# Shaping a nanobody against an archaeal SpoVT-AbrB protein

The target was an archaeal SpoVT-AbrB domain-containing protein, possibly just one domain of it: MVGENISSVDTKGRVLIPQGLRDALSLKAGERVILELDTATKTIHLSPSHEKKLLRLQIMLDDKPGSLASAATSLAEMGVDLVNTHSHSSDRGEKAVWTVDCNPGKATVQDIKANLGKVWAKLLSAEWE

The starting binder was a nanobody of 122 residues: QVQLVESGGGLVQAGASLRLSCAASGSLSYSGFAFMGWYRQAPGKQRELVAAIDVGDGSTNYADSVKGRFTISRDRAKNMVYLQMNSLKPEDTAVYYCNFVAYGFRRRGLSWGQGTQVTVSS

The two are predicted to dock like this:
């Protein structure tokens, strides 16, 4: 039924995922979902998290230009897949902290630390979530 | 998959200018962020970022060693990225690589060109 897949955004920004769609994804109450804006199509992709544990990295980006591009390139070369990303200002707003939730693939935390250190970035923490 | 082909390298005298070009082909789709850029690697040294341009908002970034002398730009219609290199110094001698990196929903894009040699003689 076409109407079964229509839901409204309420005043708190919540939207009901219809039961049929939840069943098709085997999505249960309390389980995490990943939401990502597709800017090209102006749509939001919603997926169940296939990763029961994700590695959360906090990366200090140097105030030098290009730090995000260099850090992203370094992570991509190591085969690290980003699942979720967020930027915060540092303690005094002079440097950004880039927080990512990732699947590191075959990369170890030591690999990530060493390679980010080569490119104007510093791994502040790495914790499994 | 994005393919990148560089051109425009060569041998020049110190103080001269060169313009490198990078032709991109393939899907440039991204749902998160993407950069195109230039890296270089001199013999015996690690590869270093020279310049990057944000595919989304066009903002540019430069290594300190080239700031004021090099300019990165992009022609979106032709899918070209350029590096204008002015006031070249012998220290700029390296193989220059075009680069694309993108992250989106469960996707990772990374491409490198094959490189173009720039040699600056004193």
């Amino acid at each position: 039924m076409v109407g079964e897949n229509i839901s409204s955004v309420d005043t708190k920004g919540r939207v009901l995922i219809p039961q049929g769609l939840r069943d098709a994804l085997s999505l249960k109450a309390g389980e995490r979902v990943i939401l990502e804006l597709d800017t090209a199509t102006k749509t939001i992709h919603l997926s169940p998290s296939h990763e029961k544990k994700l590695l959360r990295l906090q990366i200090m980006l140097d105030d030098k230009p290009g730090s995000l591009a260099s850090a992203a390139t370094s992570l991509a070369e190591m085969g690290v897949d980003l699942v979720n990303t967020h930027s915060h200002s540092s303690d005094r707003g002079e440097k950004a902290v880039w927080t990512v939730d990732c699947n590191p693939g075959k990369a170890t935390v030591q690999d990530i630390k060493a390679n980010l250190g080569k490119v104007w970035a510093k791994l502040l923490s790495a914790e499994w979530e | 998959q994005v393919q990148l082909v560089e051109s425009g390298g060569g041998l020049v005298q110190a103080g001269a200018s060169l313009r490198l070009s990078c032709a991109a082909s393939g899907s440039l789709s991204y749902s998160g962020f993407a950069f195109m850029g230039w890296y270089r690697q001199a013999p015996g040294k690690q590869r270093e970022l020279v310049a990057a341009i944000d595919v989304g908002d066009g903002s540019t970034n430069y290594a300190d060693s080239v700031k004021g002398r090099f300019t990165i730009s992009r022609d979106r219609a032709k899918n070209m990225v350029y590096l204008q290199m002015n006031s070249l110094k012998p220290e700029d001698t390296a193989v220059y690589y075009c680069n694309f990196v993108a992250y989106g929903f469960r996707r990772r894009g990374l491409s490198w060109g094959q490189g173009t040699q720039v040699t600056v003689s004193s």

The site centred on a target helix running through Leu68, Ala69, Ala72, Thr73, Ala76 and Glu77. Beside it lay a loop carrying Pro65 and Gly66 and a strand including Asp81 and Leu82. The nanobody met this surface with its framework and its three binding loops, CDR1, CDR2 and CDR3. Residues are numbered sequentially along each chain, without an antibody numbering scheme.

All structures and binding changes here were computed by a model that assessed predicted interfaces, and none was measured. Each trial made one or more substitutions in the template, meaning the best binder up to that point.

## CDR1 and the rim of the site

Trial 1 changed serine 31 to glycine in CDR1, where the serine had rested against the target's Asp38. The substitution was predicted to improve binding, and the variant became the template. Gly31 made no lasting contact, and the binder's Arg108 lost a hydrogen bond to the backbone of target Val80. These losses do not explain a gain, though glycine's flexibility may have let the loop settle more comfortably.

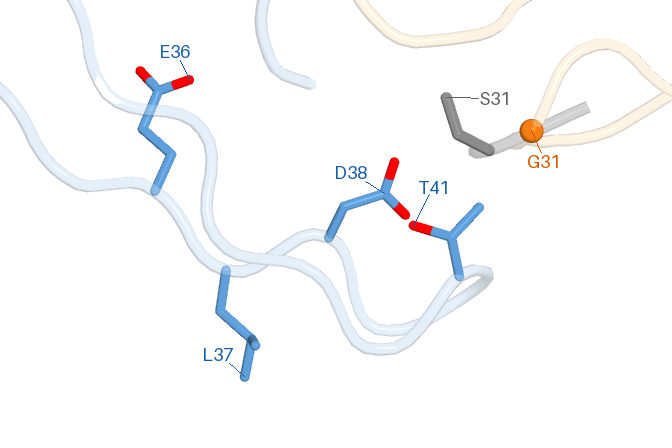
Serine 31 to glycine near target Glu36, Leu37, Asp38 and Thr41, with the old side chain in gray, the new one in orange and target residues in blue. Only one of the repeated predictions is pictured each time, with dashes for its possible hydrogen bonds; only those that persist from model to model count as bonds in the text.

Trial 2 combined phenylalanine 35 to tryptophan, serine 59 to isoleucine and phenylalanine 105 to serine. Phe35 in CDR1 had lain against target Leu68 and Ala69, Ser59 in CDR2 had no regular partner, and Phe105 in CDR3 had touched target Glu36. The set was predicted to be very harmful and was dropped. The model could not place the variant reliably, so there were no new contacts to interpret and no single substitution to blame.

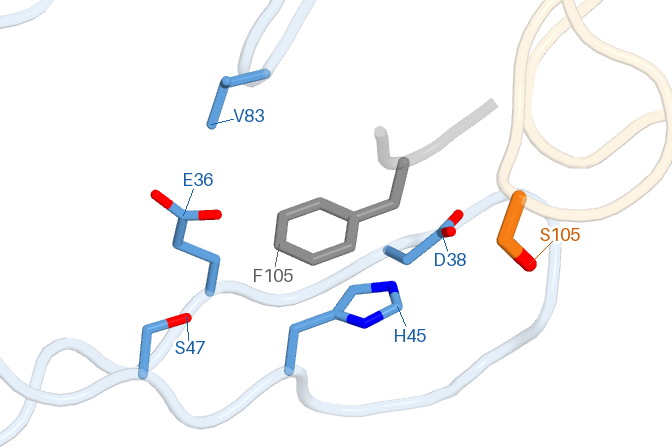
Phenylalanine 105 to serine, overlaid on the template's pose, with target Glu36, Asp38, His45, Ser47 and Val83.

## CDR3 and CDR1 along the helix and strand

In trial 3, arginine 108 to leucine replaced a CDR3 residue that had touched target Ala76 and Gly79 and formed a salt bridge with Asp81. This was predicted to be harmless but no improvement, so the template kept its arginine. Leu108 nestled against target Leu75, Ala76 and Leu82 and made a backbone hydrogen bond to Asp81, while neighbouring contacts rearranged. Burying a nonpolar side chain plausibly made up for the lost charge pair.

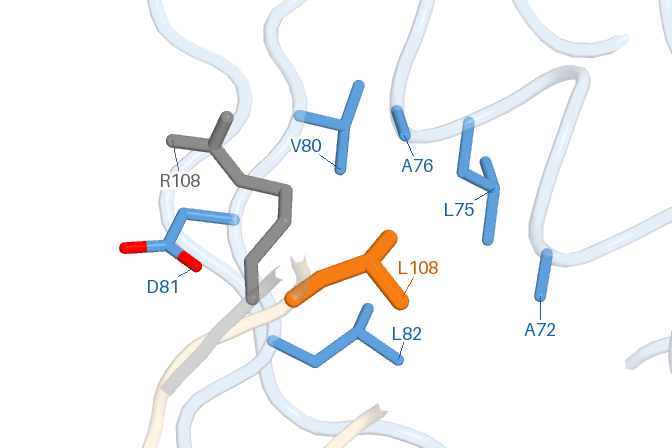
Arginine 108 to leucine, with the earlier binder overlaid on the new pose, among target Ala72, Leu75, Ala76, Val80, Asp81 and Leu82.

Trial 4 made three substitutions: glycine 31 to aspartate, methionine 36 to phenylalanine and arginine 108 to glutamate. Of the old residues, only Arg108 had held steady contacts, including its salt bridge to target Asp81. The combination was predicted to impair binding severely and was discarded. Asp31 and Phe36 found no partners, Glu108 only grazed target Val80, and several nearby packing contacts disappeared. Glutamate may have been repelled by Asp81 while offering none of leucine's packing, but the other two substitutions could also have contributed.

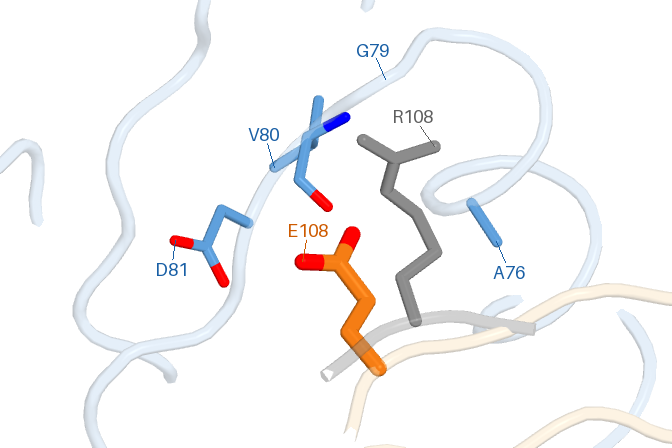
Arginine 108 to glutamate beside target Ala76, Gly79, Val80 and Asp81.

Trial 5 took glycine 32 to valine, at a CDR1 position with no persistent target contact. The prediction was that this would be harmful, and the glycine stayed. Val32 merely brushed target Leu37 and Thr85. A branched side chain may have restricted the loop's backbone while gaining almost nothing at the interface.

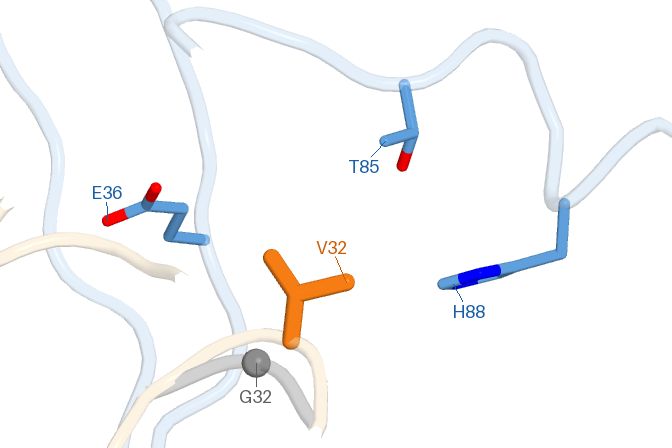
Glycine 32 to valine, with the earlier binder overlaid on the new pose, near target Glu36, Thr85 and His88.

Trial 6 changed glycine 104 to lysine in CDR3, where the glycine had made only slight contact with target Leu82. Predicted binding was greatly impaired, and the variant was set aside. Yet Lys104 formed a salt bridge with target Asp38, and the binder's Phe105 also reached that residue. The contacts do not account for the loss. Perhaps losing glycine strained the loop in this setting by more than an exposed charge pair could repay.

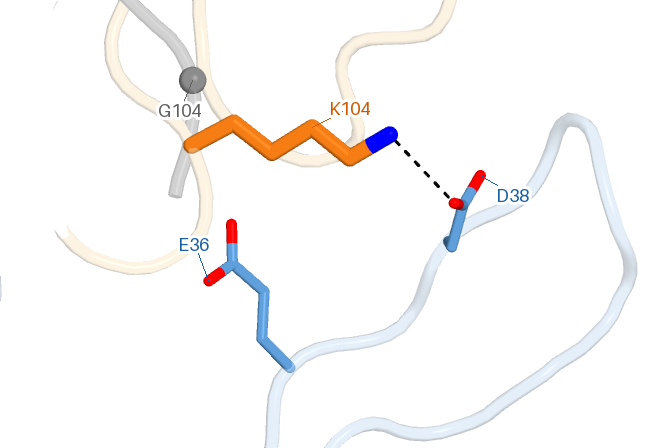
Glycine 104 to lysine with target Glu36 and Asp38.

## CDR2 at the Pro65 loop, and the middle of CDR3

Trial 7 changed asparagine 61 to glycine. This CDR2 asparagine had pressed against the target's Pro65 and Gly66. Removing its side chain was predicted to be helpful, and Gly61 joined Gly31 in the template. The glycine scarcely touched the target loop, but the binder's Leu49 and Ala63 now reached target Trp120. The asparagine had probably acted as a spacer, holding this part of the nanobody away from a useful nonpolar surface.

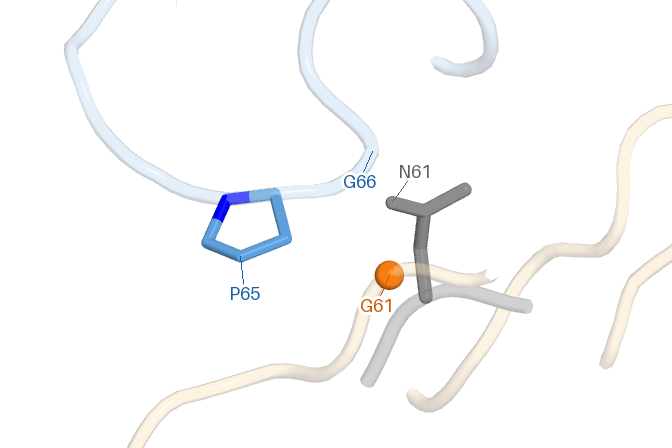
Asparagine 61 to glycine opposite target Pro65 and Gly66.

Trial 8 brought together glycine 61 to alanine, phenylalanine 105 to tyrosine and arginine 106 to lysine. Gly61 had skimmed target Pro65 and Gly66, and Phe105 had leaned on target Glu36 and His45. Arg106 had touched target Val83 and shared a backbone hydrogen bond with Leu82. The set was predicted to leave binding essentially unchanged and was not kept.

Ala61 rested on Pro65, Tyr105 only brushed Glu36 and Val83, and the binder's Ala63 lost target Trp120. Lys106 preserved the hydrogen bond, which needed only the main chain. These conservative substitutions seemed tolerable together, although opposing effects could have cancelled.

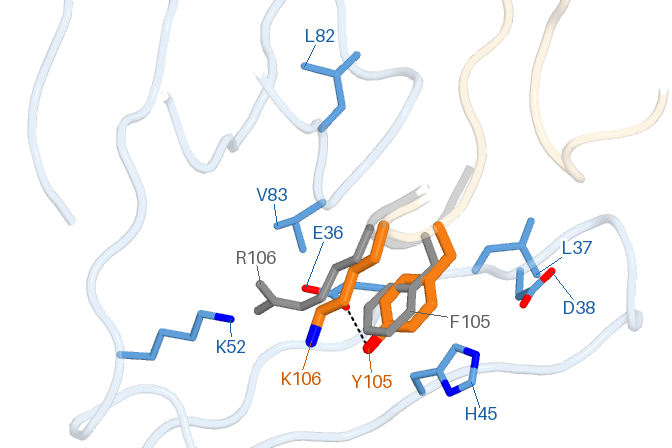
Phenylalanine 105 to tyrosine and arginine 106 to lysine, with target Glu36, Asp38, His45, Leu82 and Val83 among the residues drawn.

Trial 9 applied glycine 104 to lysine to the newer template, in which Gly104 lightly touched target Leu82 and Thr85. It was predicted to be harmful, though less so than in trial 6, and was again left out. This time the lysine had no stable partner, while the binder's Phe105 gained target Asp38 and Arg108 hydrogen-bonded to the backbone of target Gly79. As before, added contacts did not explain the result, and the cost may have lain in the loop's shape.

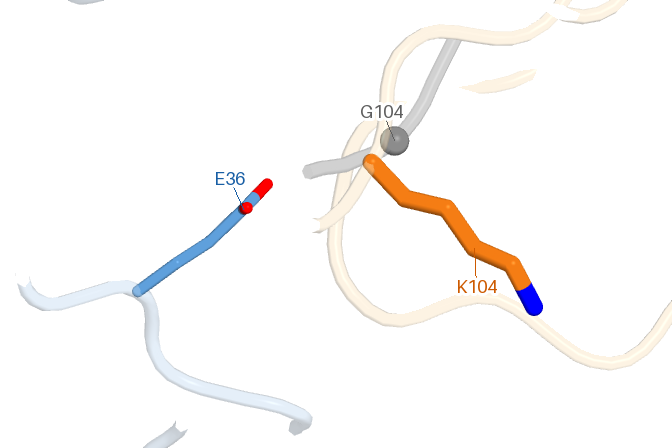
Glycine 104 to lysine near target Glu36.

## The contacts around Thr73, Pro65 and Trp98

Trial 10 changed asparagine 99 to aspartate at the base of CDR3, where the asparagine had just reached target Thr73. Despite the similar shapes, this was predicted to be very harmful, and Asn99 was retained. No dependable pose emerged. Aspartate lacks the amide's hydrogen-bond donor and adds a negative charge, which would probably be costly in a sheltered spot against the helix.

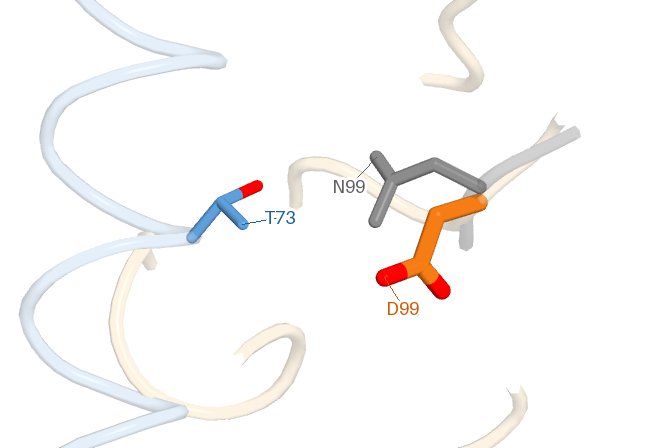
Asparagine 99 to aspartate, overlaid on the template's pose, beside target Thr73.

Trial 11 took glycine 61 to isoleucine, replacing the residue that sat lightly against target Pro65 and Gly66. The model predicted impaired binding, so Gly61 remained. Ile61 packed against both residues, but the binder's Leu49 and Ala63 lost target Trp120. This reversed the gains of trial 7 and suggested that bulk here, whether polar or nonpolar, propped the surfaces apart.

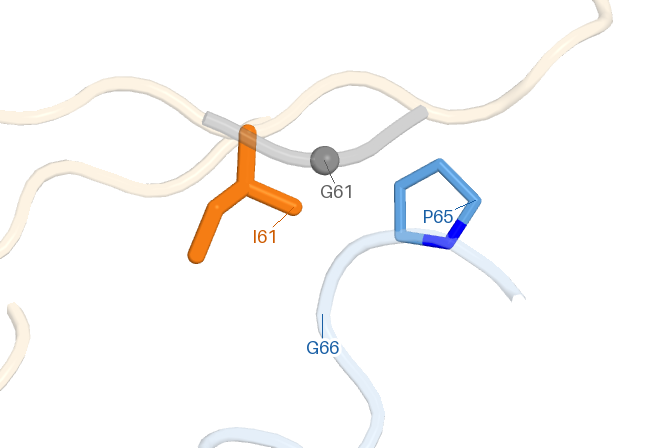
Glycine 61 to isoleucine against target Pro65 and Gly66.

Trial 12 combined phenylalanine 33 to threonine, threonine 60 to leucine and glycine 61 to tyrosine. Phe33 in CDR1 had fitted among target Ala72, Leu82, Thr85 and Trp98, while Thr60 and Gly61 had only skimmed the target's Pro65 loop. A large loss of binding was predicted, and none of the three was adopted.

Thr33 only grazed target Leu68, and Leu60 had no steady partner. Tyr61 lay on Pro65 and Gly66, and the contacts with target Trp120 vanished again, as did that of binder Phe105 with target His45. Emptying a hydrophobic pocket and crowding the loop were both plausible causes, but the trial could not separate them.

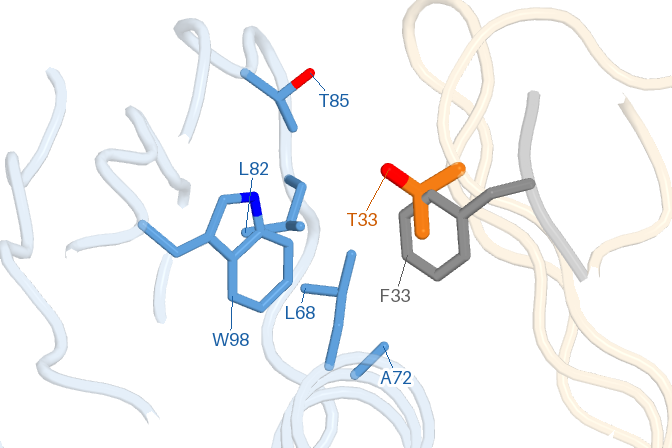
Phenylalanine 33 to threonine among target Leu68, Ala72, Leu82, Thr85 and Trp98.

## CDR3 and CDR1 on the nonpolar face of the helix

Trial 13 revisited arginine 108 to leucine, now with Gly61 present. The arginine had still touched target Ala76 and Gly79 and paired with Asp81. Once more the substitution was predicted to be harmless, and the template stood. Leu108 settled among target Ala72, Leu75, Ala76 and Leu82, and the binder's Asn99 gained a hydrogen bond to target Thr73. Nonpolar packing again appeared to be an even trade for the salt bridge.

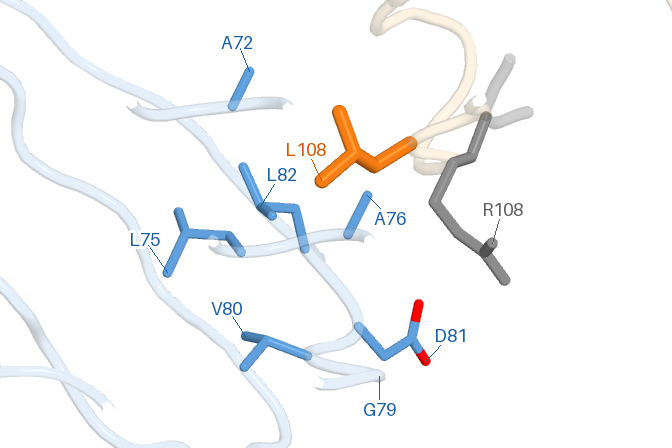
Arginine 108 to leucine with target Ala72, Leu75, Ala76, Asp81 and Leu82 among the surrounding residues.

Trial 14 joined phenylalanine 35 to tryptophan, phenylalanine 105 to serine and arginine 108 to leucine. Phe35 had contacted target Leu68 and Ala69, Phe105 had contacted Glu36 and His45, and Arg108 had held its usual place by Ala76, Gly79 and Asp81. Together they were predicted to improve binding, and all three entered the template.

The pose shifted. Trp35 spread across target Pro65, Gly66 and Ala69, Leu108 packed against Leu75, Ala76 and Leu82, and Ser105 made no steady contact. The binder's Phe33 exchanged target Leu82 for Leu68 and its Ala63 left target Trp120, while framework Gln46 and Leu49 gained target Lys118 and Ser70, respectively.

Leu108 alone had been neutral, so the gain presumably needed at least one of the other substitutions, perhaps through a better seating on the helix. Trp35 and Ser105 had both appeared in the much poorer variant of trial 2. That difference could have come from Ile59, or from the absence of Gly61 and Leu108.

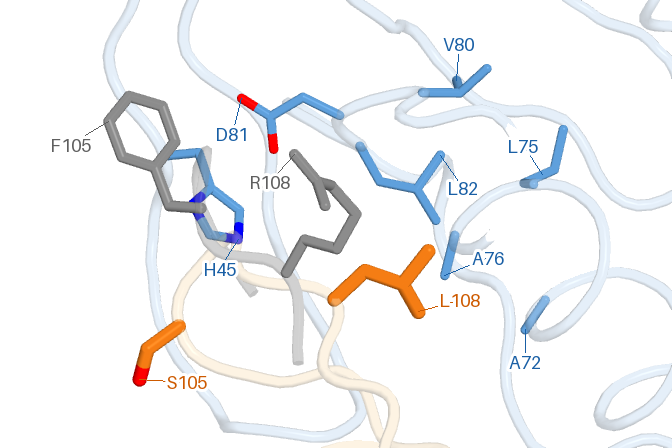
Arginine 108 to leucine and phenylalanine 105 to serine, with target His45, Leu75, Ala76, Asp81 and Leu82 among the residues drawn.

Trial 15 made glycine 104 to lysine in this template, where the glycine no longer had a regular target contact. Here it was predicted to be neutral, and it was not carried forward. Lys104 had no partner either. Its earlier cost therefore seemed to depend on context, and the shifted pose or the smaller neighbour at 105 may have given it room.

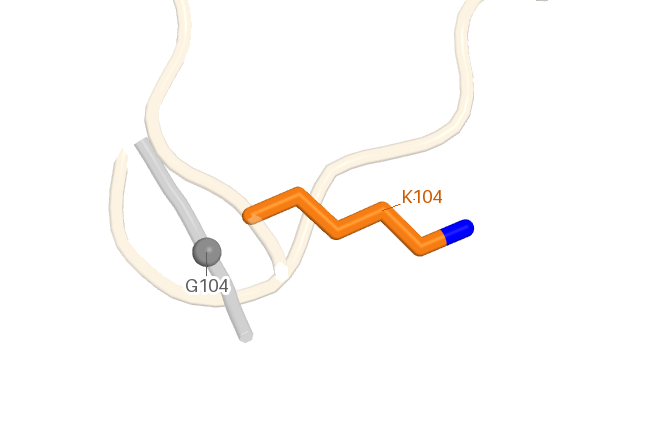
Glycine 104 to lysine, with no target residue near enough to be drawn.

## The whole interface

The best design came from trial 14 and carried Gly31, Trp35, Gly61, Ser105 and Leu108. Its interface was modelled with confidence, and it was predicted to bind far better than the starting nanobody.

Its sequence was: QVQLVESGGGLVQAGASLRLSCAASGSLSYGGFAWMGWYRQAPGKQRELVAAIDVGDGSTGYADSVKGRFTISRDRAKNMVYLQMNSLKPEDTAVYYCNFVAYGSRRLGLSWGQGTQVTVSS

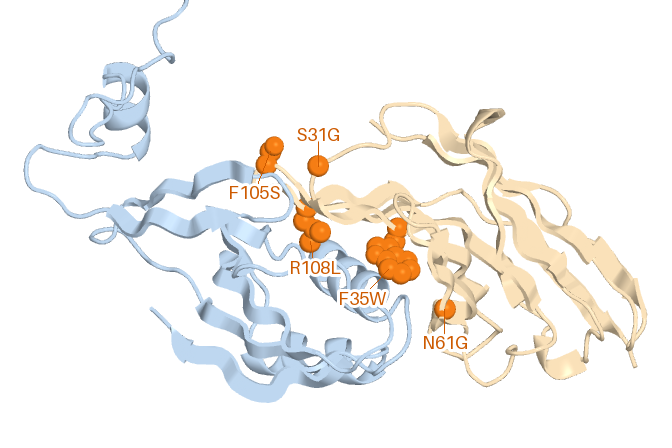
The final complex, with the target in pale blue, the binder in pale orange and the side chains that differ from the start as orange spheres.

The predictions favored a binder that covered the target helix and its flanks with nonpolar side chains. Aromatic Phe33 lay against target Leu68, Ala72 and Trp98, Trp35 against Pro65, Gly66 and Ala69, and Tyr103 against Leu82 and Thr85. Aliphatic Val101, Leu108 and Leu110 lined the helix, although arginine served about as well at 108 when that position alone was changed.

Polar partners completed the modelled fit. The binder's Tyr39 and Asn99 hydrogen-bonded to target Thr73, its Arg47 and Trp112 engaged target Glu77, and its Asp64 paired with target Lys64. Binder Arg106 hydrogen-bonded to target Asn84 and the backbone of Val83. Many of these positions were never varied, so their importance was inferred from the structure.

The predictions also favored leaving room, with glycine at binder positions 31 and 32 and a minimal residue at 61, which appeared to let Leu49 reach target Trp120. They argued against bulk at 61, aspartate at 99 and, less certainly, an acidic residue at 108 or a small polar one at 33. Lysine at 104 was never predicted to help, even when it formed a salt bridge.